Target, a lysozyme inhibitor LprI-like N-terminal domain-containing protein from Alphaproteobacteria: MIFGKKNTMRMLTGILFAALLPAAAAAQDQESACRDAQTQLELNECSARAYQSADGALNDAYKAAMAVVKDWSSDSQDKLRDAQRLWIAYRDKACEIHVYPQSGSITPLLVNECLLKITRDRTTDLESLAQGLGN

Starting design, a 73-residue minibinder: MTEEEFVEKVRRIARDMIRNGEIKEFTPDPSVYISDPRLRALLREADDPESYLKAIILIWDIMKEEVEKAKRR

The two are predicted to dock like this:
Amino acid sequence: MIFGKKNTMRMLTGILFAALLPAAAAAQDQESACRDAQTQLELNECSARAYQSADGALNDAYKAAMAVVKDWSSDSQDKLRDAQRLWIAYRDKACEIHVYPQSGSITPLLVNECLLKITRDRTTDLESLAQGLGN
Amino acid sequence: MTEEEFVEKVRRIARDMIRNGEIKEFTPDPSVYISDPRLRALLREADDPESYLKAIILIWDIMKEEVEKAKRR
Repeated sequence: MIFGKKNTMRMLTGILFAALLPAAAAAQDQESACRDAQTQLELNECSARAYQSADGALNDAYKAAMAVVKDWSSDSQDKLRDAQRLWIAYRDKACEIHVYPQSGSITPLLVNECLLKITRDRTTDLESLAQGLGN
Repeated sequence: MTEEEFVEKVRRIARDMIRNGEIKEFTPDPSVYISDPRLRALLREADDPESYLKAIILIWDIMKEEVEKAKRR
């Protein structure tokens, strides 16, 4: 009996592509919709998605940093938690100035870009801390 | 494409639009600019939502800057 080698992937390839295609199509549709966004409503929806992604990355970085600092001192996590709460308060105020002077439909994009920038900057700081590079 | 390369290409297009009389005054609505086929071609290189939105803000800023420069003549 000579069954040592699995040969072709024709059946598996076809089934796997069909099984995966719905999820991949959904993700690609979201990306394509954002790149085609031109109206204020479409741009606002794209902004929400971009911020949601950045907020997720921030939360992941915070959790990773909290896990690392846990063993540094008895109050290390409390210090980082306090700093993060103050940073959140800063974030919630930092970009309000961009509603002035009024320029109509660009204002939501300017506020969103400000929020994205400070959120990604904080995420980088937290990631560096988790890696021991944030000195 | 680097941000610097993107800015340079947008600035070139903006100056051409002004020279050709396609844009006379700055319009705060970014949809006026991002519908232009030349600028659409650059925007297609943005891979994700954040990059796309940042690119729109850059176009808006550059159009504002170039129109104001042209007015000072």

At the start, the binder's fourth helix lay across a helical site, meeting target C34 and R35, the nonpolar I106, L109 and L110, and the charged E113 and R120. Binder helices 2 and 3 reached target Q38, and the loop before helix 2 met target S105. All structures and changes in binding described here came from computation, not from measurement.

## Variant 1: S35→H

S35→H, in helix 2, was predicted to weaken binding. The serine had only grazed target Q38, and with histidine the binder could not be placed reliably. So faint a contact does not explain the loss.

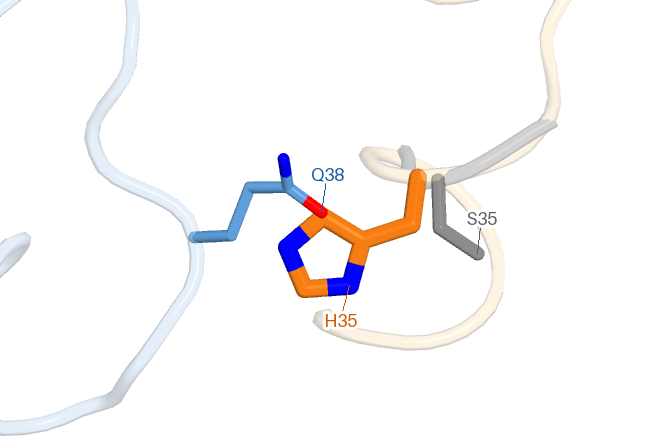
S35→H overlaid on the parent's pose near target Q38, with the old side chain gray, the new one orange and target residues blue. The close-ups each come from a single predicted structure, whose polar contacts are dashed; the description keeps to bonds found in a majority of the models.

## Variant 2: R40→L

R40→L, in helix 3, was predicted to be harmful. The arginine had hydrogen-bonded to the backbone of target R35 and rested against target Q38. A leucine side chain cannot donate that bond, which may be why no dependable complex emerged.

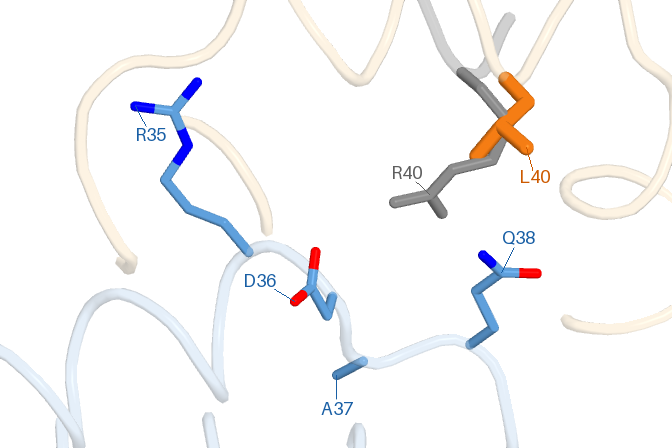
R40→L beside target R35, D36, A37 and Q38.

## Variant 3: P28→D + I34→L + I56→R

With P28→D + I34→L + I56→R, predicted binding was reduced. Binder P28 had skimmed the target loop around S105, I34 had leaned on target Q38, and I56 had brushed target L43 and L109. The new pose was uncertain. A charge near two leucines may have been costly, but no mutation was isolated.

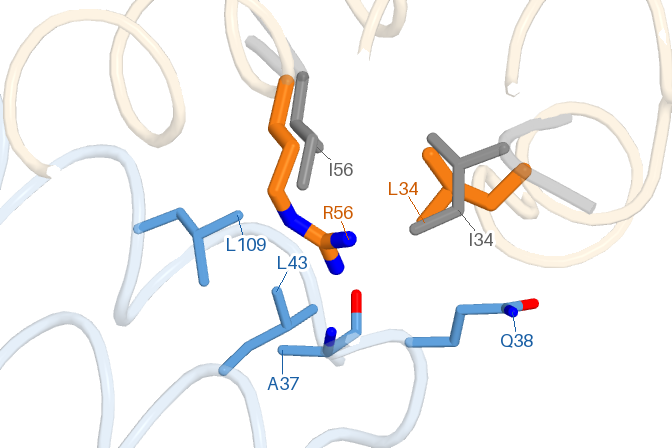
I56→R and I34→L overlaid on the parent's pose, with target A37, Q38, L43 and L109.

## Variant 4: P30→G + I57→L + W60→R

P30→G + I57→L + W60→R was predicted to be damaging. Binder P30 and W60 had both covered target I106, while I57 lay against target L109, L110 and E113. No convincing pose remained. Glycine and arginine probably offered this greasy patch less nonpolar surface, though the three effects cannot be separated.

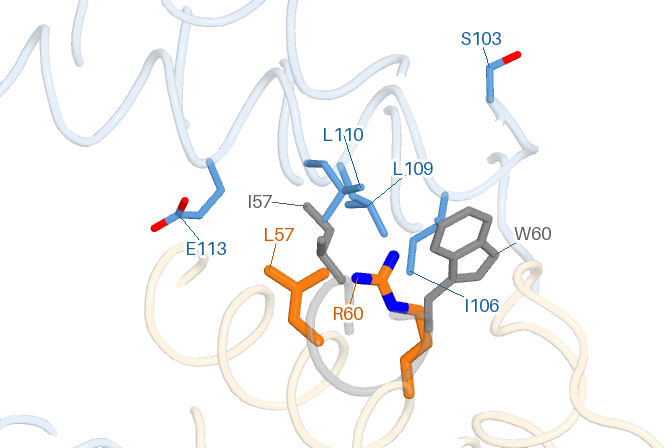
I57→L and W60→R with target S103, I106, L109, L110 and E113.

## Variant 5: P30→A

P30→A, in helix 2, was predicted to weaken binding. The proline ring had sat against target S105 and I106, and the alanine variant had no clear placement. In this parent, a methyl group may have been too small to replace the ring.

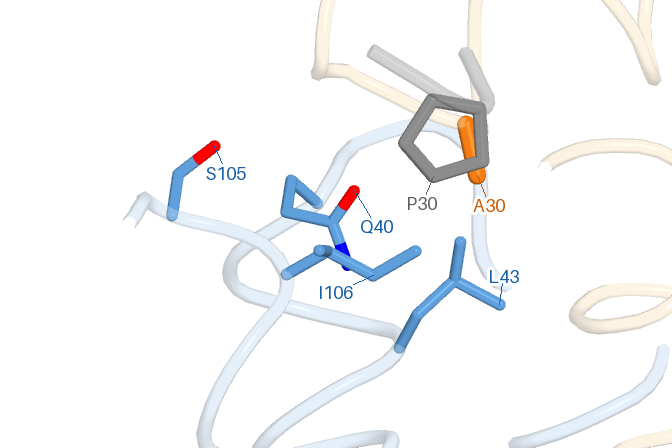
P30→A near target Q40, L43, S105 and I106.

## Variant 6: E3→D + P28→S + P30→A

E3→D + P28→S + P30→A was predicted to strengthen binding greatly, and this variant became the parent. The binder shifted on the target. Its S28 settled against target G104 and hydrogen-bonded to target S105 and the I106 backbone, while the backbone of A30 bonded to target Q40. Position 3 had no lasting contact before or after.

Binder S31 also gained target T39, and R40 let go of target R35 and Q38. P30→A had been unfavorable alone, so its cost was apparently outweighed or removed in this combination.

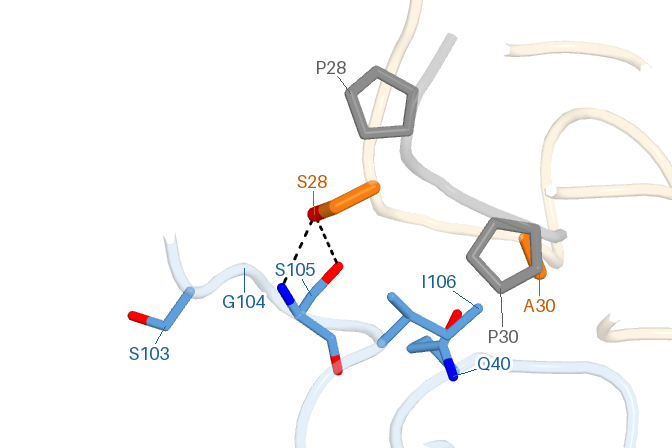
P28→S and P30→A with target Q40, S103, G104, S105 and I106.

## Variant 7: Y52→L

Y52→L, in helix 4, was predicted to be very harmful. The tyrosine had lain against target C34 and R35 and hydrogen-bonded to the backbone of target A37. Leucine lacks both the flat ring and the hydroxyl, a likely reason the pose became unreliable.

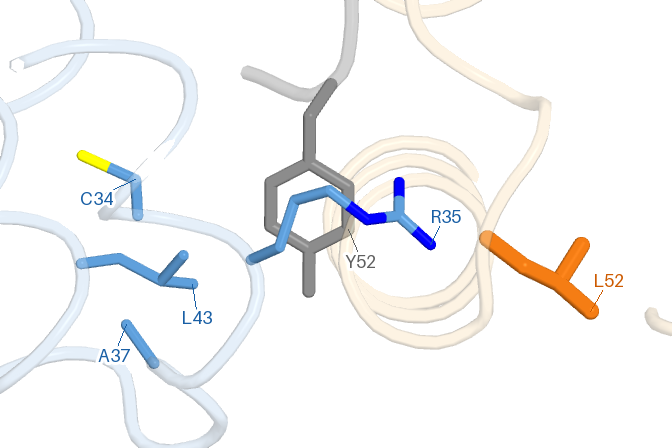
Y52→L overlaid on the parent's pose, with target C34, R35, A37 and L43.

## Variant 8: I34→R

Predicted binding was sharply reduced by I34→R in helix 2. The isoleucine had made only light contact with target Q38 and L43, yet arginine left no trustworthy pose. There may be little room here for a long, charged side chain.

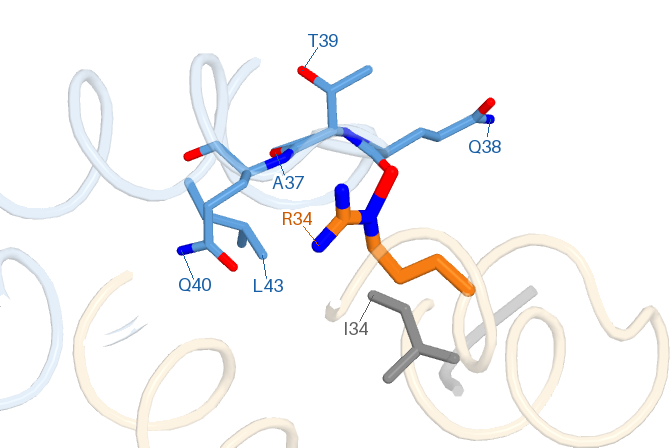
I34→R beside target A37, Q38, T39, Q40 and L43.

## Variant 9: E50→M

E50→M, in helix 4, was predicted to be harmless but offered no advantage, so it was not kept. Neither the parent's glutamate nor the methionine held a steady target contact, which fits the indifference. A new hydrogen bond from binder S51 to target E31 made no evident difference.

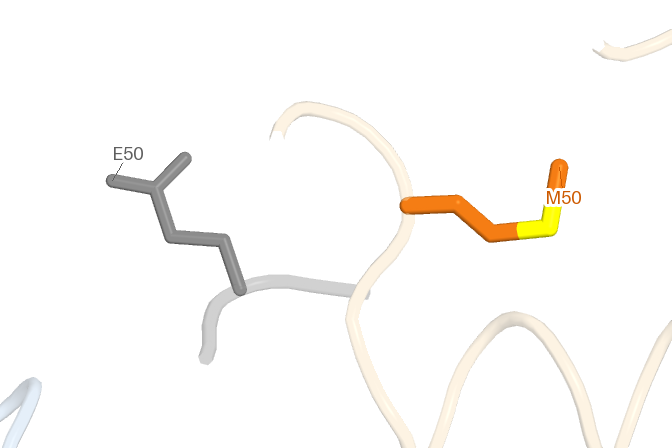
E50→M with the parent overlaid on the new pose and no target residue near enough to draw.

## Variant 10: S28→P

S28→P, restoring the original loop residue, was predicted to weaken binding. Proline still touched target G104 and bonded to target S105 and I106 through its backbone, but the serine's side-chain hydrogen bonds to target S105 vanished. This suggests that the hydroxyl supplied part of the gain in variant 6, and S28 stayed.

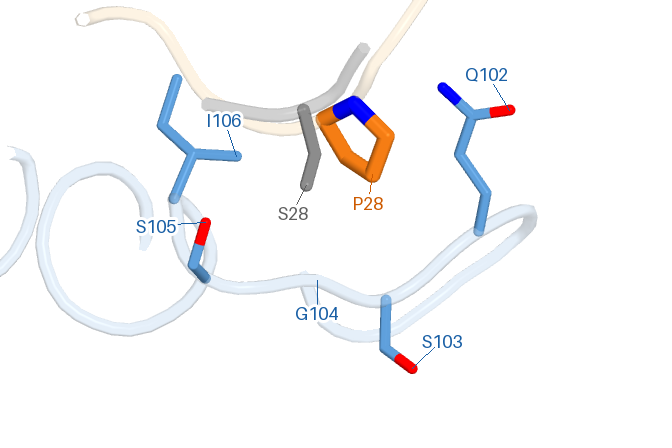
S28→P against target Q102, S103, G104, S105 and I106.

## Variant 11: P49→V

P49→V, in helix 4, was predicted to be helpful and was carried forward. Where proline had merely skimmed target E31 and S32, valine nestled against target E31 and C34, its branched side chain apparently filling the space better. Binder E50 also picked up target L116, and binder L58 reached target I2.

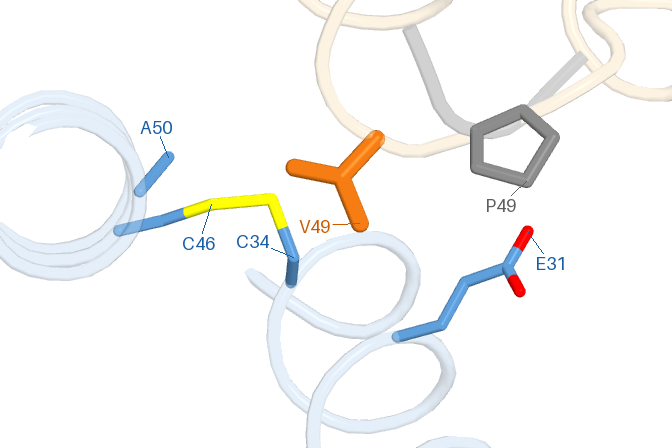
P49→V with the parent overlaid on the new pose, near target E31, C34, C46 and A50.

## Variant 12: D3→Y + D29→E + L43→F

D3→Y + D29→E + L43→F was predicted to be severely damaging. In this parent, D3 touched target M1 and I2 and hydrogen-bonded to the backbone of target I2 and F3. Binder D29 and L43 had only marginal contacts. The variant could not be placed with confidence. Losing the aspartate's bonds is one plausible cause, though either other mutation could have contributed.

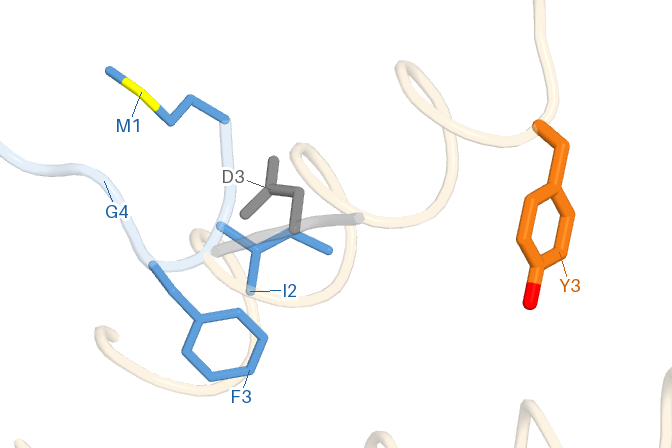
D3→Y overlaid on the parent's pose, with target M1, I2, F3 and G4.

## Variant 13: W60→I

W60→I, in helix 4, was predicted to weaken binding substantially. Tryptophan had spanned target I106 and L110, whereas isoleucine reached only I106. Binder S28 also lost its contact with target G104 and its hydrogen bonds to target S105. The large ring may therefore both cover nonpolar surface and help seat the nearby loop.

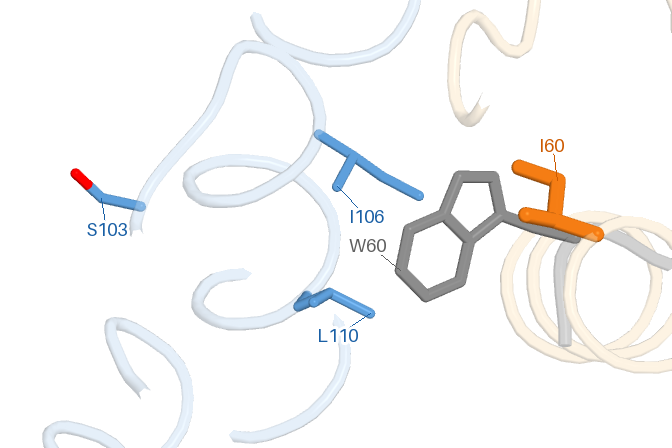
W60→I with target S103, I106 and L110.

## Variant 14: D61→E

Predicted binding was improved by D61→E in helix 4, and the variant became the parent. Neither residue steadily touched the target, and binder W60 lost its contact with target L110, so the contacts do not explain the gain. Glutamate generally suits helices better than aspartate, which might have helped.

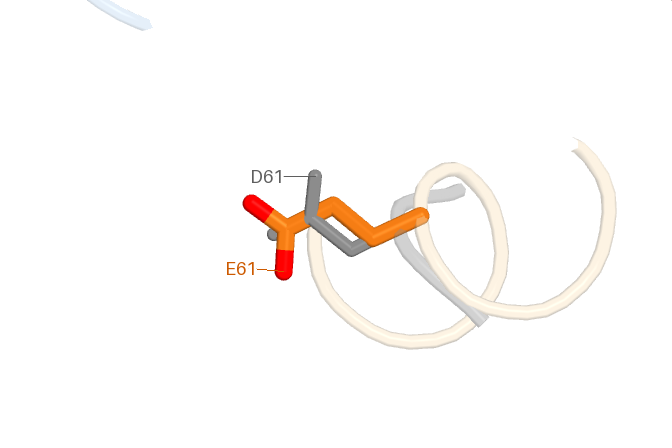
D61→E, with no target residue close enough to be shown.

## Variant 15: F6→V + S31→I + E45→V

F6→V + S31→I + E45→V was predicted to be highly damaging. Binder F6 and E45 had both pressed against target F3, and S31 against target T39. No reliable complex was found. The valines may have left target F3 exposed, or isoleucine may have crowded target T39.

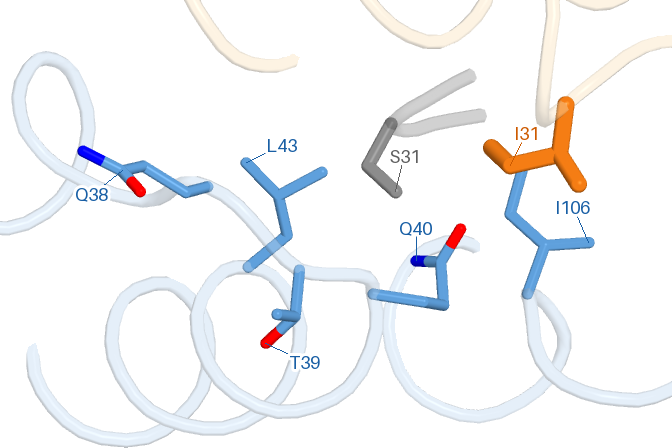
S31→I overlaid on the parent's pose, with target Q38, T39, Q40, L43 and I106.

## Variant 16: D29→T

With D29→T, predicted binding was greatly reduced. This loop aspartate had only brushed target Q40 and S105, too little to explain why the pose became doubtful. Aspartate often caps the start of a helix, and the branched threonine may have reshaped the turn between binder S28 and helix 2.

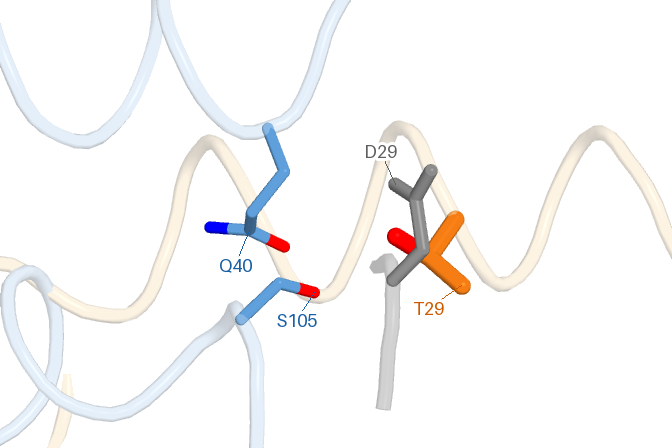
D29→T overlaid on the parent's pose, near target Q40 and S105.

## Variant 17: E45→R

E45→R, in helix 3, left predicted binding essentially unchanged and was not adopted. Arginine gave up the glutamate's contact with target F3, and binder M1 and S51 lost packing against target F3 and I2, respectively. A new salt bridge between binder D48 and target R120 may have compensated.

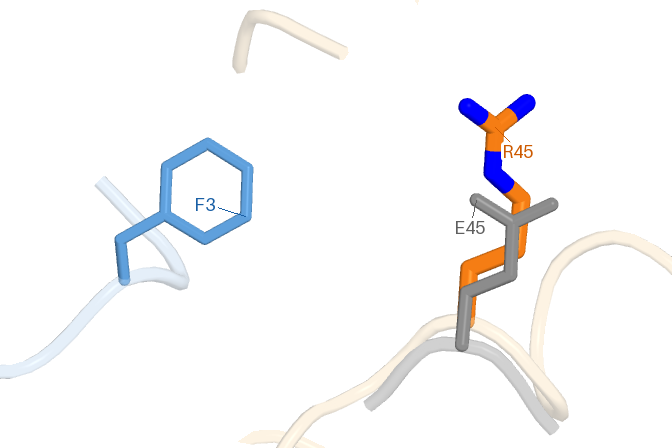
E45→R beside target F3.

## Variant 18: A46→M + E50→R + Y52→Q

A46→M + E50→R + Y52→Q was predicted to weaken binding severely. The backbone of A46 had bonded to target R35, and Y52 had covered target C34 and R35. By now E50 formed salt bridges with target K6 and R120. The variant had no credible pose. Charge reversal and loss of the aromatic ring are both plausible causes, the latter echoing variant 7.

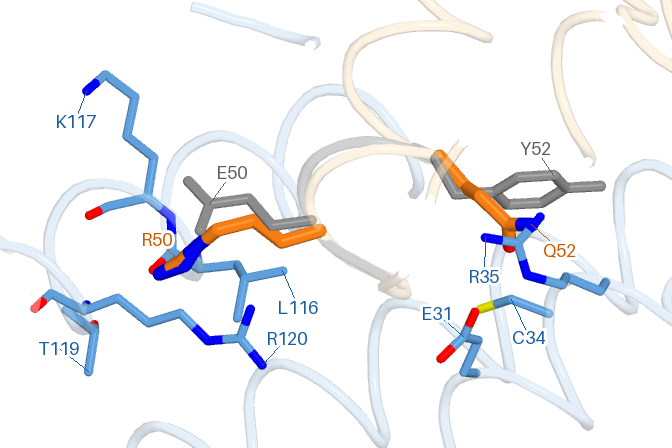
E50→R and Y52→Q overlaid on the parent's pose, with target residues including C34, R35, K117 and R120.

## The resulting design

The best design was variant 14, carrying E3→D + P28→S + P30→A + P49→V + D61→E. It was predicted to bind far better than the start, with a confidently modelled interface.

Its sequence: MTDEEFVEKVRRIARDMIRNGEIKEFTSDASVYISDPRLRALLREADDVESYLKAIILIWEIMKEEVEKAKRR

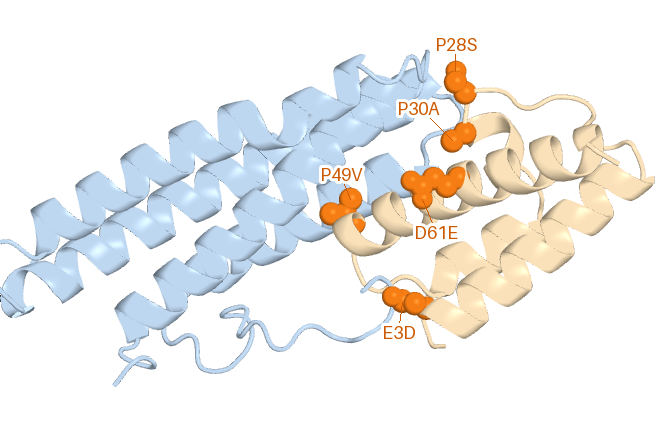
The whole final complex, with the target pale blue, the binder pale orange and side chains that differ from the start as orange spheres.

## What this target wants

The predictions favored a largely nonpolar face on binder helix 4: valine at 49 against target E31 and C34, tyrosine at 52 over target C34 and R35, and tryptophan at 60 on target I106. Binder L53 and I57 covered the patch around target L109, though neither was tested alone. Glutamate was preferred to aspartate at 61, without direct contact.

Around that face, the models favored a serine at binder 28 to hydrogen-bond with target S105, with aspartate beside it at 29. Binder D3 and F6 held the target's N-terminus, although their individual worth was not isolated. Binder positions 45 and 50 each tolerated a substitution, but 50 did so in a parent where it lacked salt bridges.

The predictions argued against smaller aliphatic residues at binder 52 and 60, arginine at 34, threonine at 29 and proline at 28. They also favored caution at lightly contacting positions, since some of the largest predicted losses arose there.